User: The target is an acetyltransferase (GNAT) family protein from Nocardia, possibly one domain of it.
Target sequence: MRVVQYADEHLDGIVALCRAEGWPSYPADLDGADRALRAPGSLTLVAIDGHGAIDDIAVVGFAHALSDGWWGYLSLLLVAEHRRREGIGVRLVKELFRRSGVTRLDLITDEASEFYRSRPHTSFEGFRLYPRS
Starting nanobody, numbered straight along the chain: QVQLVESGGGSVQAGGSLRLSCAASGVTSPPIAMGWFRQAPGKQREFVAAINSGGDITYYADSVKGRFTITRDNAKNTMYLQMDSLKPEDTAVYYCNAKSSPIVDSGSNYWGQGTQVTVSS

Structure prediction before any mutation:
Amino acid sequence: MRVVQYADEHLDGIVALCRAEGWPSYPADLDGADRALRAPGSLTLVAIDGHGAIDDIAVVGFAHALSDGWWGYLSLLLVAEHRRREGIGVRLVKELFRRSGVTRLDLITDEASEFYRSRPHTSFEGFRLYPRS
Amino acid sequence: QVQLVESGGGSVQAGGSLRLSCAASGVTSPPIAMGWFRQAPGKQREFVAAINSGGDITYYADSVKGRFTITRDNAKNTMYLQMDSLKPEDTAVYYCNAKSSPIVDSGSNYWGQGTQVTVSS
Repeated sequence: MRVVQYADEHLDGIVALCRAEGWPSYPADLDGADRALRAPGSLTLVAIDGHGAIDDIAVVGFAHALSDGWWGYLSLLLVAEHRRREGIGVRLVKELFRRSGVTRLDLITDEASEFYRSRPHTSFEGFRLYPRS
Repeated sequence: QVQLVESGGGSVQAGGSLRLSCAASGVTSPPIAMGWFRQAPGKQREFVAAINSGGDITYYADSVKGRFTITRDNAKNTMYLQMDSLKPEDTAVYYCNAKSSPIVDSGSNYWGQGTQVTVSS
């Protein structure tokens, strides 16, 4: 298993993972998914199994983060159900820090893994604002 | 703790209709994504349909597209699957799934116990 930056050959595997996990947004709009995963200010990392041949690549997880180079926000992280508890999520987060150079990542979750709890962190209340109807 | 309870399963003749419900309890806000999966005897669990938090983005497996409609009512924390033009191939246990967070590496992913749908030819 290796962690690489998102490229064209990974889209199909990411979308397949989203389908298998019941995540509808990317399967519903492939062009929109590709645009989001490569948008300016994004860092998208993909966890893959297999060797260098493109048809042997198996996507087992991915993470999308937004960063301005100082602060980062982890907007989506998905690991295949059968590959959880192998440290793939931990490796994705560590590689996000290494490649982006940010000193913190903000994220929202209702339960933190042992990795998140074991690292320096602050928990705080957040708000999700919606436009006026 | 988030709990999901399915209802509405049963037996029906081919060409008939059923409506499944999935009520979510123990939530502080509506789940960010919800979906239906099914498993026939001796087969792997397969994706059926999913819907985002706003209800405006849906996705369906090719095998059910045009026959099934997924909706949700966030005021009731309930998701529905309207199943029309049912076929014997739709016979399975149907499971509700909900995600409470976009960080899905451990936790934040919940399953119901399932409801049986049987379609007779």
Every structure and binding effect discussed here is computed; nothing has been measured.

User: Start with I51->T in CDR2 plus I103->V, S108->G and Y110->W in CDR3. Is this variant worth pursuing for binding?

Expert: No, it is predicted to bind worse, so the starting sequence remains the working design. I103 sits against the target's L74, L76, L77, T109 and Y116, and valine keeps only L74, L77 and Y116. S108 hydrogen-bonds to the target's T109 and D110; glycine has no side chain to do that and merely comes near E111. W110 exchanges a hydrogen bond to D110 for one to E111, with added contact there. Position 51 only grazes P24 either way. The lost polar contacts at 108 may matter, but four mutations arrive together and none can be singled out.

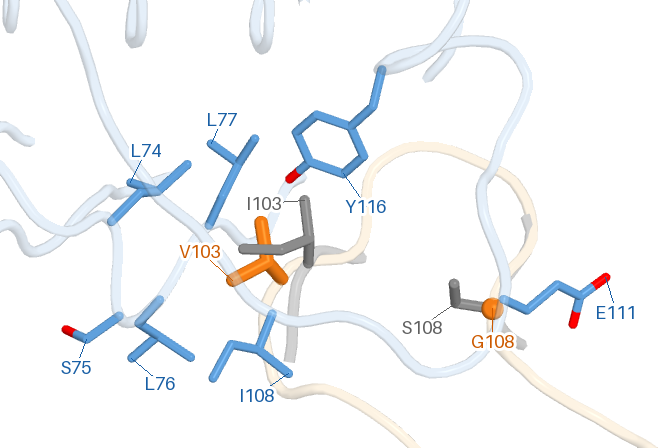
I103->V and S108->G on the nanobody, old side chains in gray and new ones in orange, near the target's L74, L76, L77, E111 and Y116 in blue. Each close-up shows one of several predicted models, with close polar atoms joined by dashes; a bond that most other predictions lack is treated as absent in the text.

User: Now A50->P and Y59->F in CDR2, with P102->R and S108->N in CDR3. Is binding lost with these?

Expert: No, the model expects it to be gained, and all four mutations carry forward. P50 rests on the target's G22 and P24, just as A50 did. F59 stays against R19, P24 and P27 but gives up the tyrosine's hydrogen bond to R19. R102 keeps its neighbours W23 and L76 and its backbone pairing with L77, while its side chain adds contact with S75 and a hydrogen bond to that residue's backbone. N108 still bonds to T109, and now also engages E111 through both its side chain and its own backbone. The new polar contacts at 102 and 108 plausibly outweigh the one lost at 59, though the mutations are not tested separately.

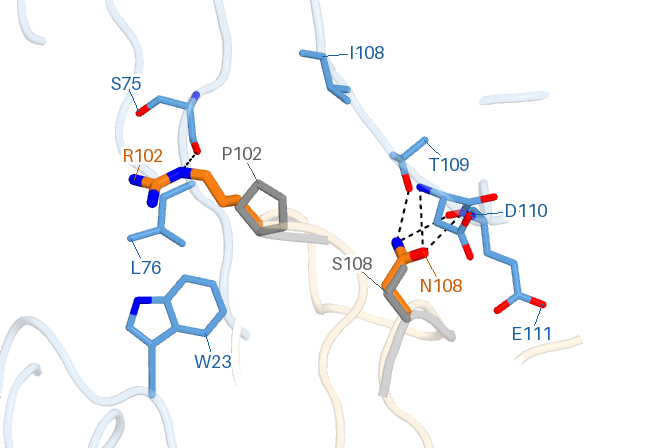
P102->R and S108->N on the nanobody, near the target's W23, S75, L76, T109, D110 and E111.

User: Staying in CDR3, take I103->V plus Y110->N. Does the pair improve binding, or is it a liability?

Expert: It's a large liability by prediction, and the working design stays put. V103 holds on to the target's L74, L77 and Y116 and picks up L76, but loses T109. Y110 had been hydrogen-bonded to E111, and N110 finds no lasting partner on the target. Asparagine is polar too, but it is smaller and has no aromatic ring, so it may be a poor stand-in for tyrosine here. N108 also loses its bond to T109, and the two mutations' shares can't be separated.

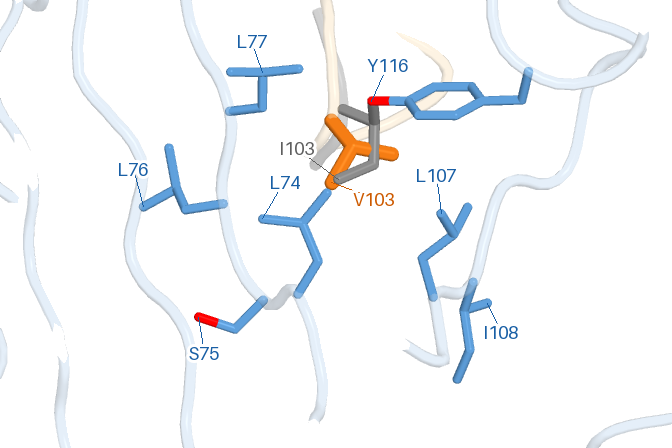
I103->V on the nanobody, near the target's L74, L76, L77, L107 and Y116.

User: N109->H and Y110->L are neighbours near the end of CDR3. Might this variant be expected to bind the target more poorly?

Expert: Yes, much poorer binding is expected, and neither mutation is kept. Residue 109 is peripheral: the asparagine lies close to the target's E81 and R84, and the histidine makes similarly light contact with E21, W23 and R84. At 110, the hydrogen bond to E111 disappears and L110 has no steady contact in its place. Leucine can't form that bond through its side chain, which is a likely part of the cost. N108 also loses its bond to T109, and R102 its contact with S75.

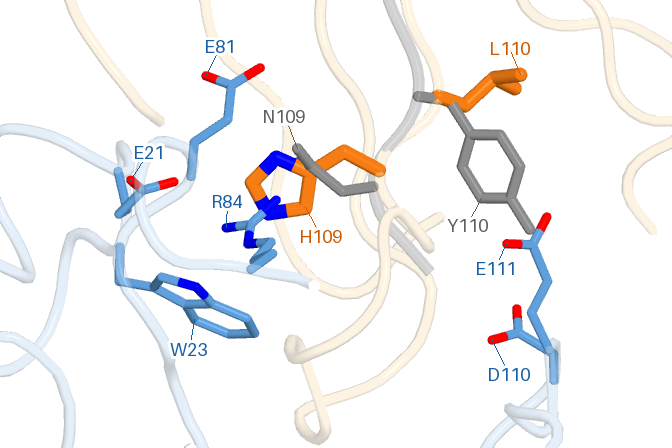
N109->H and Y110->L on the nanobody, near the target's E21, W23, E81, R84 and E111.

User: Next, F59->Y in CDR2, which puts the starting residue back, plus V104->I in CDR3. Answer with up, down, or flat: how does this variant affect binding?

Expert: Up, by prediction, and both mutations join the working design. Y59 keeps F59's contacts with the target's R19, P24 and P27, adds A28, and hydrogen-bonds to the backbone of W23. I104 retains the backbone pairing with L77 and V79 and the contact with L78, and now reaches W23 as well. Isoleucine is slightly larger and just as greasy as valine, which fits the extra nonpolar contact. How much each mutation contributes is unresolved.

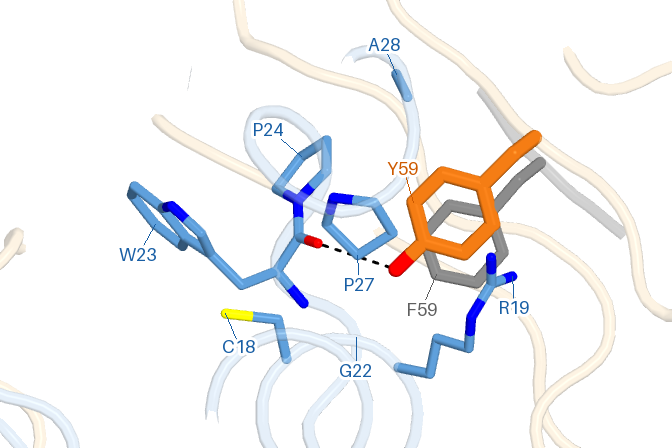
F59->Y on the nanobody, near the target's R19, W23, P24, P27 and A28.

User: What about S53->F and G54->S, side by side in CDR2? Do they undermine what the working design already does well against the target?

Expert: No, the variant is predicted to keep pace, about level with the working design, which stays as it is. Neither S53 nor G54 has a steady contact with the target to begin with. F53 gains one, lying against the target's Y130, while S54 still has none. The main contacts elsewhere are unchanged, so the added aromatic contact seems to sit too far out to count for much.

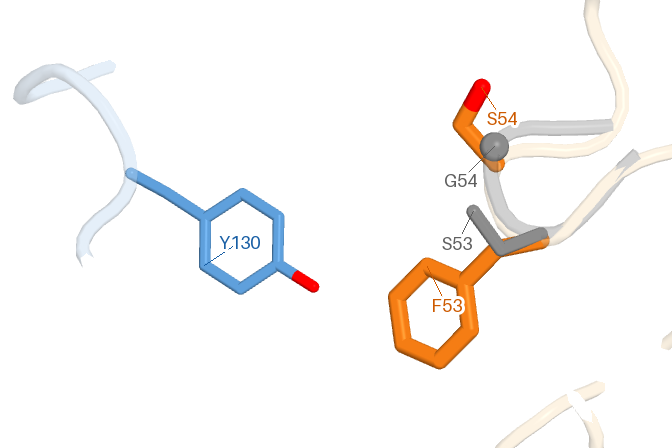
S53->F and G54->S on the nanobody, near the target's Y130.

User: Keep S53->F, but pair it with S100->R in CDR3 instead. Is that variant worth pursuing for binding?

Expert: Not for binding; it is predicted to come out about the same, and the working design doesn't change. F53 again meets the target's Y130. S100 already touches D110 and hydrogen-bonds to it, and R100 replaces that bond with a salt bridge to the same residue. Opposite charges suit each other, but here one polar link simply takes the place of another, which may be why little is gained.

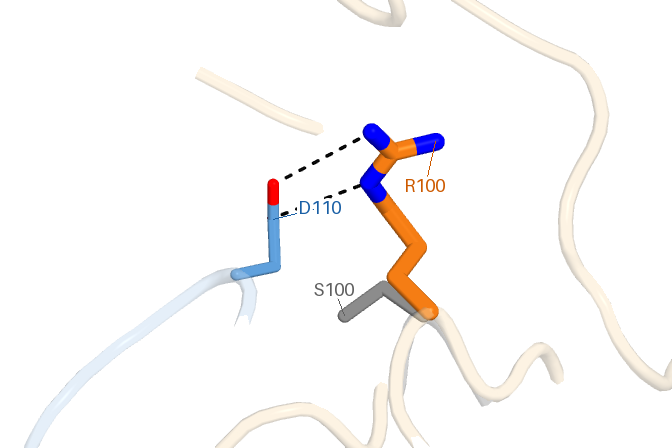
S100->R on the nanobody, beside the target's D110.

User: Then I51->L in CDR2 with N108->Q in CDR3. Is binding lost?

Expert: Yes, binding is predicted to decline sharply, and the working design holds. N108 is a hub: its side chain bonds to the target's T109 and to the backbones of D110 and E111, and it also lies against E111. Q108 has none of these and touches S113 instead. Glutamine carries the same amide on a longer side chain, so length alone may spoil the match. L51 skirts P24 just as I51 did, which points toward 108 without proving it. W111 also loses its hydrogen bond to E81.

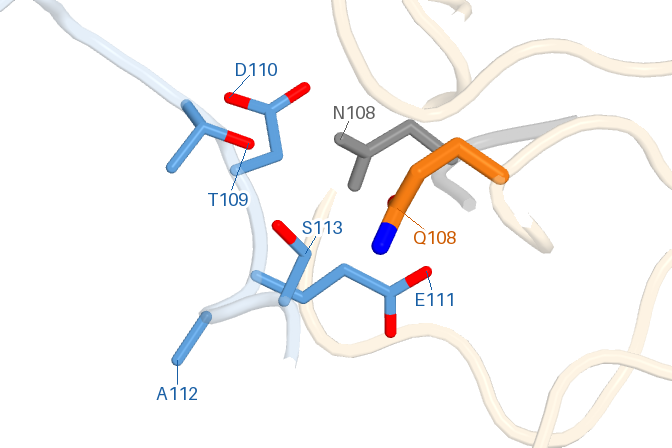
N108->Q on the nanobody, near the target's T109, D110, E111 and S113.

User: Position 108 again, this time N108->R, together with I103->L. Does this improve binding, or is it a liability?

Expert: It's a liability, and a large one by prediction, so nothing is carried over. R108 still lies against the target's E111, but all of N108's hydrogen bonds are gone, and no salt bridge to E111 appears in their place. L103 keeps L74, L107 and Y116 and gains L76 and L77, yet loses T109. Nearby, S101 drops its contacts with I108 and T109. A positive charge near E111 evidently doesn't make up for the lost bonds, although the change at 103 may share the blame.

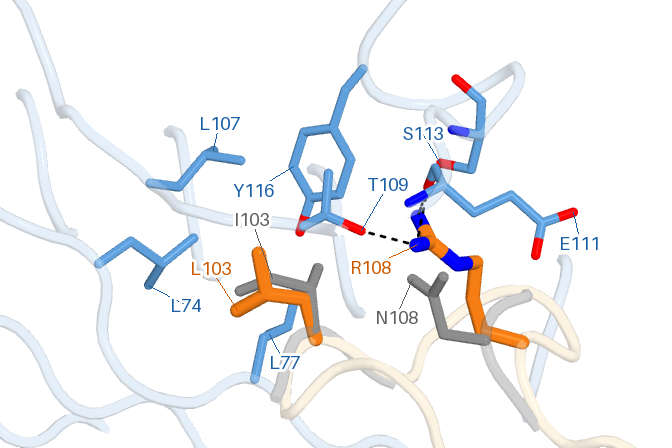
I103->L and N108->R on the nanobody, near the target's L74, L77, T109, E111 and Y116.

User: I51->A in CDR2 and Y110->F in CDR3: might this variant be expected to bind the target more poorly?

Expert: Yes, far poorer binding is expected, and the working design is kept. Y110 hydrogen-bonds to the target's E111 and lies against it; F110 has no steady contact. Phenylalanine keeps the ring and lacks only the hydroxyl, so that group is probably important here. A51 remains a bystander near P24. Other contacts slip too, including S100's bond to D110 and D105's bond to Y116.

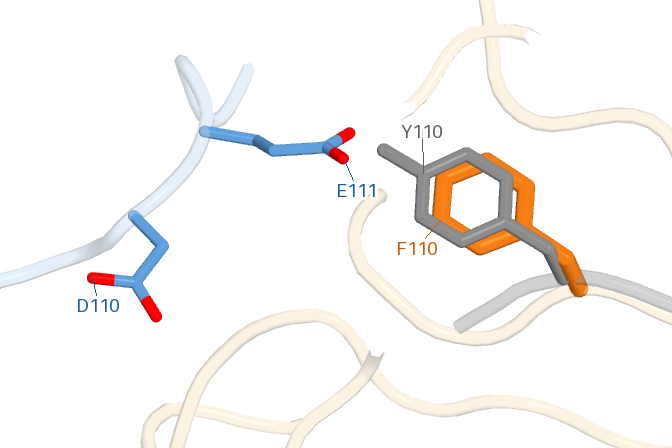
Y110->F on the nanobody, near the target's D110 and E111.

User: A broader set: Y59->I in CDR2 with R102->V, I103->S and N109->Q in CDR3. Up, down, or flat for binding?

Expert: Down, and far down by prediction; none of the four is adopted. I59 still covers the target's R19, P24, P27 and A28 but loses the bond to W23's backbone. V102 gives up both the side-chain bond to S75 and the backbone pairing with L77, leaving only glancing contacts. S103 reaches L77 and Y116 but no longer L74, L107 or T109, and Q109 stays at the edge near E21 and R84. Small, polar serine is a doubtful match for the greasy surface that I103 covers, though the loss can't be assigned to one mutation.

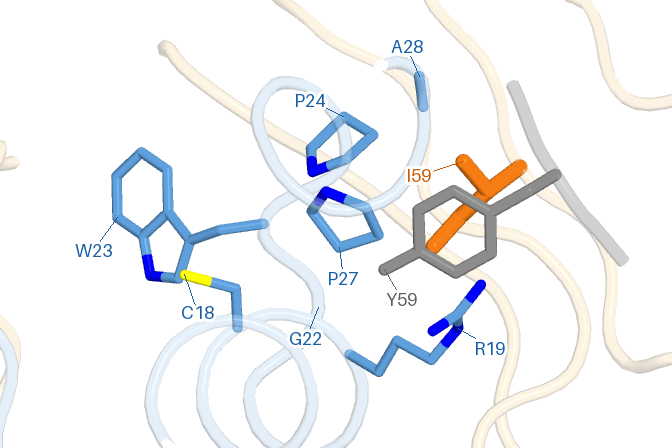
Y59->I on the nanobody, near the target's R19, W23, P24, P27 and A28.

User: Consider P50->F and I51->L in CDR2 plus I104->K and S106->K in CDR3. Does this undermine what the working design already does well against the target?

Expert: Yes, it is predicted to undermine it badly, and the working design stands. The model can't settle on how this variant docks, so there are no new contacts to read. What is at stake is clearer: P50 rests on the target's G22 and P24, and I104 on W23 and L78 while its backbone pairs with L77 and V79. I51 and S106 are only marginal neighbours. A charged lysine at 104 would be expected to sit badly among those nonpolar residues, but the other mutations could contribute.

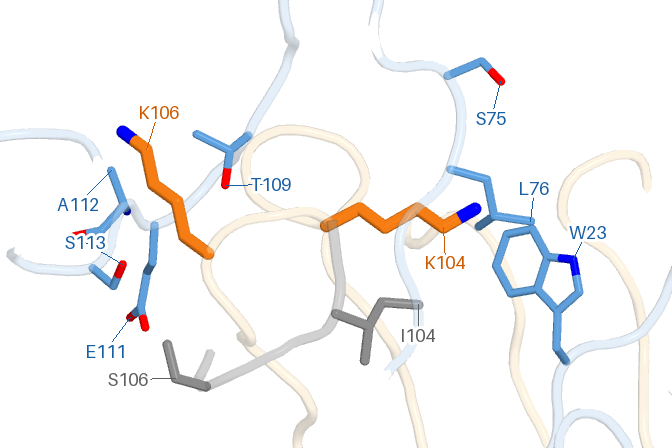
I104->K and S106->K, with the variant laid onto the earlier design's pose, near the target's W23, L76, T109, E111 and S113.

User: Y59->M in CDR2 with N109->S in CDR3: is this variant worth pursuing for binding?

Expert: Not for binding; the prediction is about level, and the working design is unchanged. M59 keeps contact with the target's R19, P24 and P27 but loses A28 and the hydrogen bond to W23's backbone. S109 stays lightly placed near R84, as N109 was. Elsewhere, K99 gains a salt bridge with E21, while A33 and N52 lose their contact with P24. Methionine is large and nonpolar, so it may cover enough of this surface to offset the missing bond.

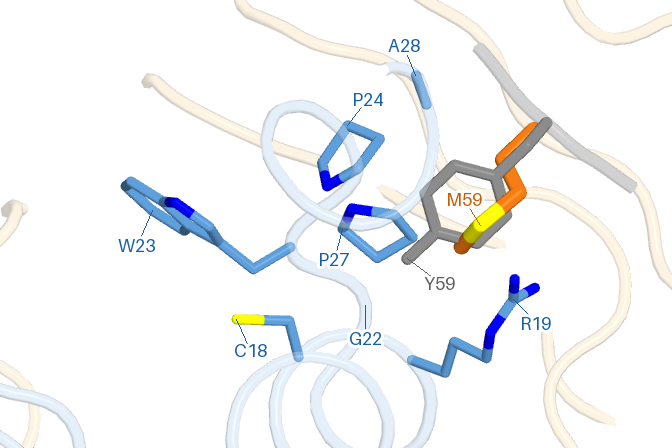
Y59->M on the nanobody, near the target's R19, W23, P24, P27 and A28.

User: Now S29->G in CDR1 with S101->G, R102->N and I104->F in CDR3. Is binding lost?

Expert: Yes, a steep loss is predicted, and the working design survives intact. F104 touches the target's L77, L78, V79 and R84, but loses W23 and the backbone pairing with L77 and V79. N102 keeps the bond to S75's backbone, yet loses W23 and its own backbone pairing with L77. G101 can't replace the serine's side-chain bond to I108's backbone, and G29 only comes near Y130. Phenylalanine is greasy enough for 104 but may be too bulky; with four mutations, that remains a guess.

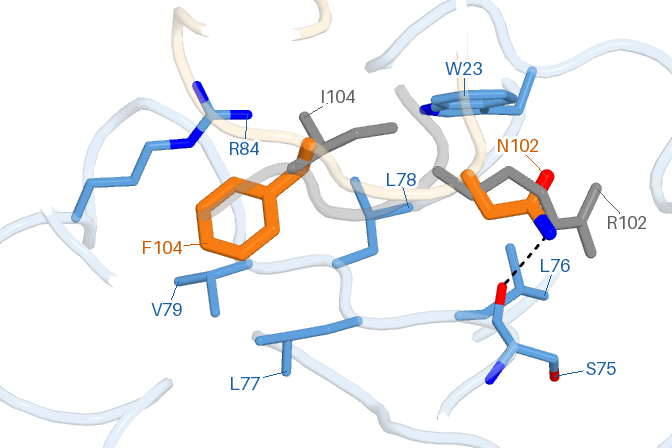
R102->N and I104->F on the nanobody, near the target's W23, S75, L77, L78, V79 and R84.

User: And I32->W in CDR1 with K99->Y, R102->L and N108->H in CDR3? Does it improve binding, or is it a liability?

Expert: A severe liability by prediction, so the working design is retained. Again no dependable docked arrangement emerges, leaving only the old contacts to judge by. I32 and K99 both lie against the target's W23, and K99 also bonds to E21's backbone. R102 bonds to S75's backbone, and N108 to T109, D110 and E111. Leucine's side chain can't hydrogen-bond as arginine's does, which may be one cost among several.

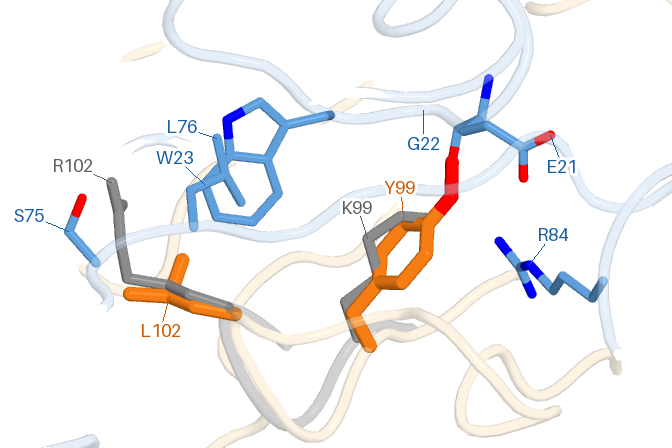
K99->Y and R102->L on the nanobody, near the target's E21, W23, S75, L76 and R84.

User: So which design is the overall best, and how does it differ from the start?

Expert: It is the working design carrying A50->P, P102->R, V104->I and S108->N, with Y59 back to its starting identity. It is predicted to bind far better than the start.
Final nanobody: QVQLVESGGGSVQAGGSLRLSCAASGVTSPPIAMGWFRQAPGKQREFVAPINSGGDITYYADSVKGRFTITRDNAKNTMYLQMDSLKPEDTAVYYCNAKSSRIIDSGNNYWGQGTQVTVSS

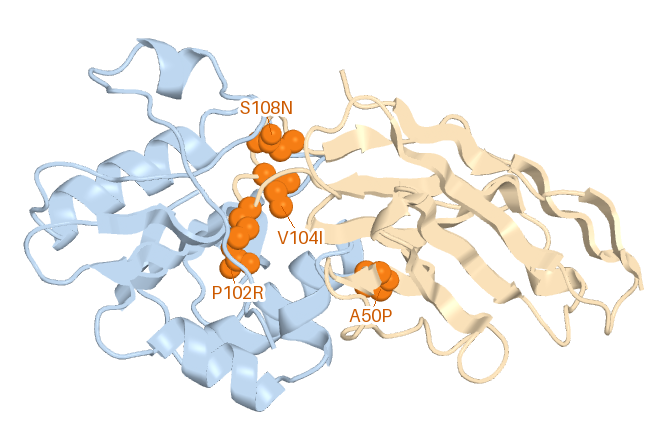
The whole final complex, target in pale blue and nanobody in pale orange, with the side chains that differ from the start shown as orange spheres.

User: What does this target want from a binder, then?

Expert: The predictions favor a CDR3 that combines a greasy centre with precise polar contacts on either side. At the centre, 103 and 104 meet the target's L74, L78, W23, L107 and Y116. Isoleucine is the best choice seen at both. Valine, leucine and serine at 103, and lysine and phenylalanine at 104, appear only in losing variants, always with other mutations.

On either side, hydrogen bonding matters. Arginine at 102 reaches S75's backbone; valine, asparagine and leucine there all sit in losing combinations. Asparagine at 108 links T109, D110 and E111, and glycine, glutamine, arginine and histidine all accompany losses. Tyrosine at 110 bonds to E111, and tryptophan, asparagine, leucine and phenylalanine all coincide with weaker predicted binding. The phenylalanine and glutamine cases are the most telling, since their only partner was a change at the marginal position 51.

CDR2 covers G22, P24 and the R19 side. Proline at 50 belongs to a winning set, while phenylalanine there appears only in a failed one. Position 59 wants a sizeable side chain but is forgiving: tyrosine and methionine come out about level, with phenylalanine also workable. I32 and K99 are best left against W23, though they were changed only once, and together.

Positions 53, 54 and 100 offer room for change with little predicted benefit. The things to avoid are charge in the greasy centre, swaps that drop the bonds at 102, 108 or 110, and the assumption that a similar residue, or a new contact at the rim, will do the same job.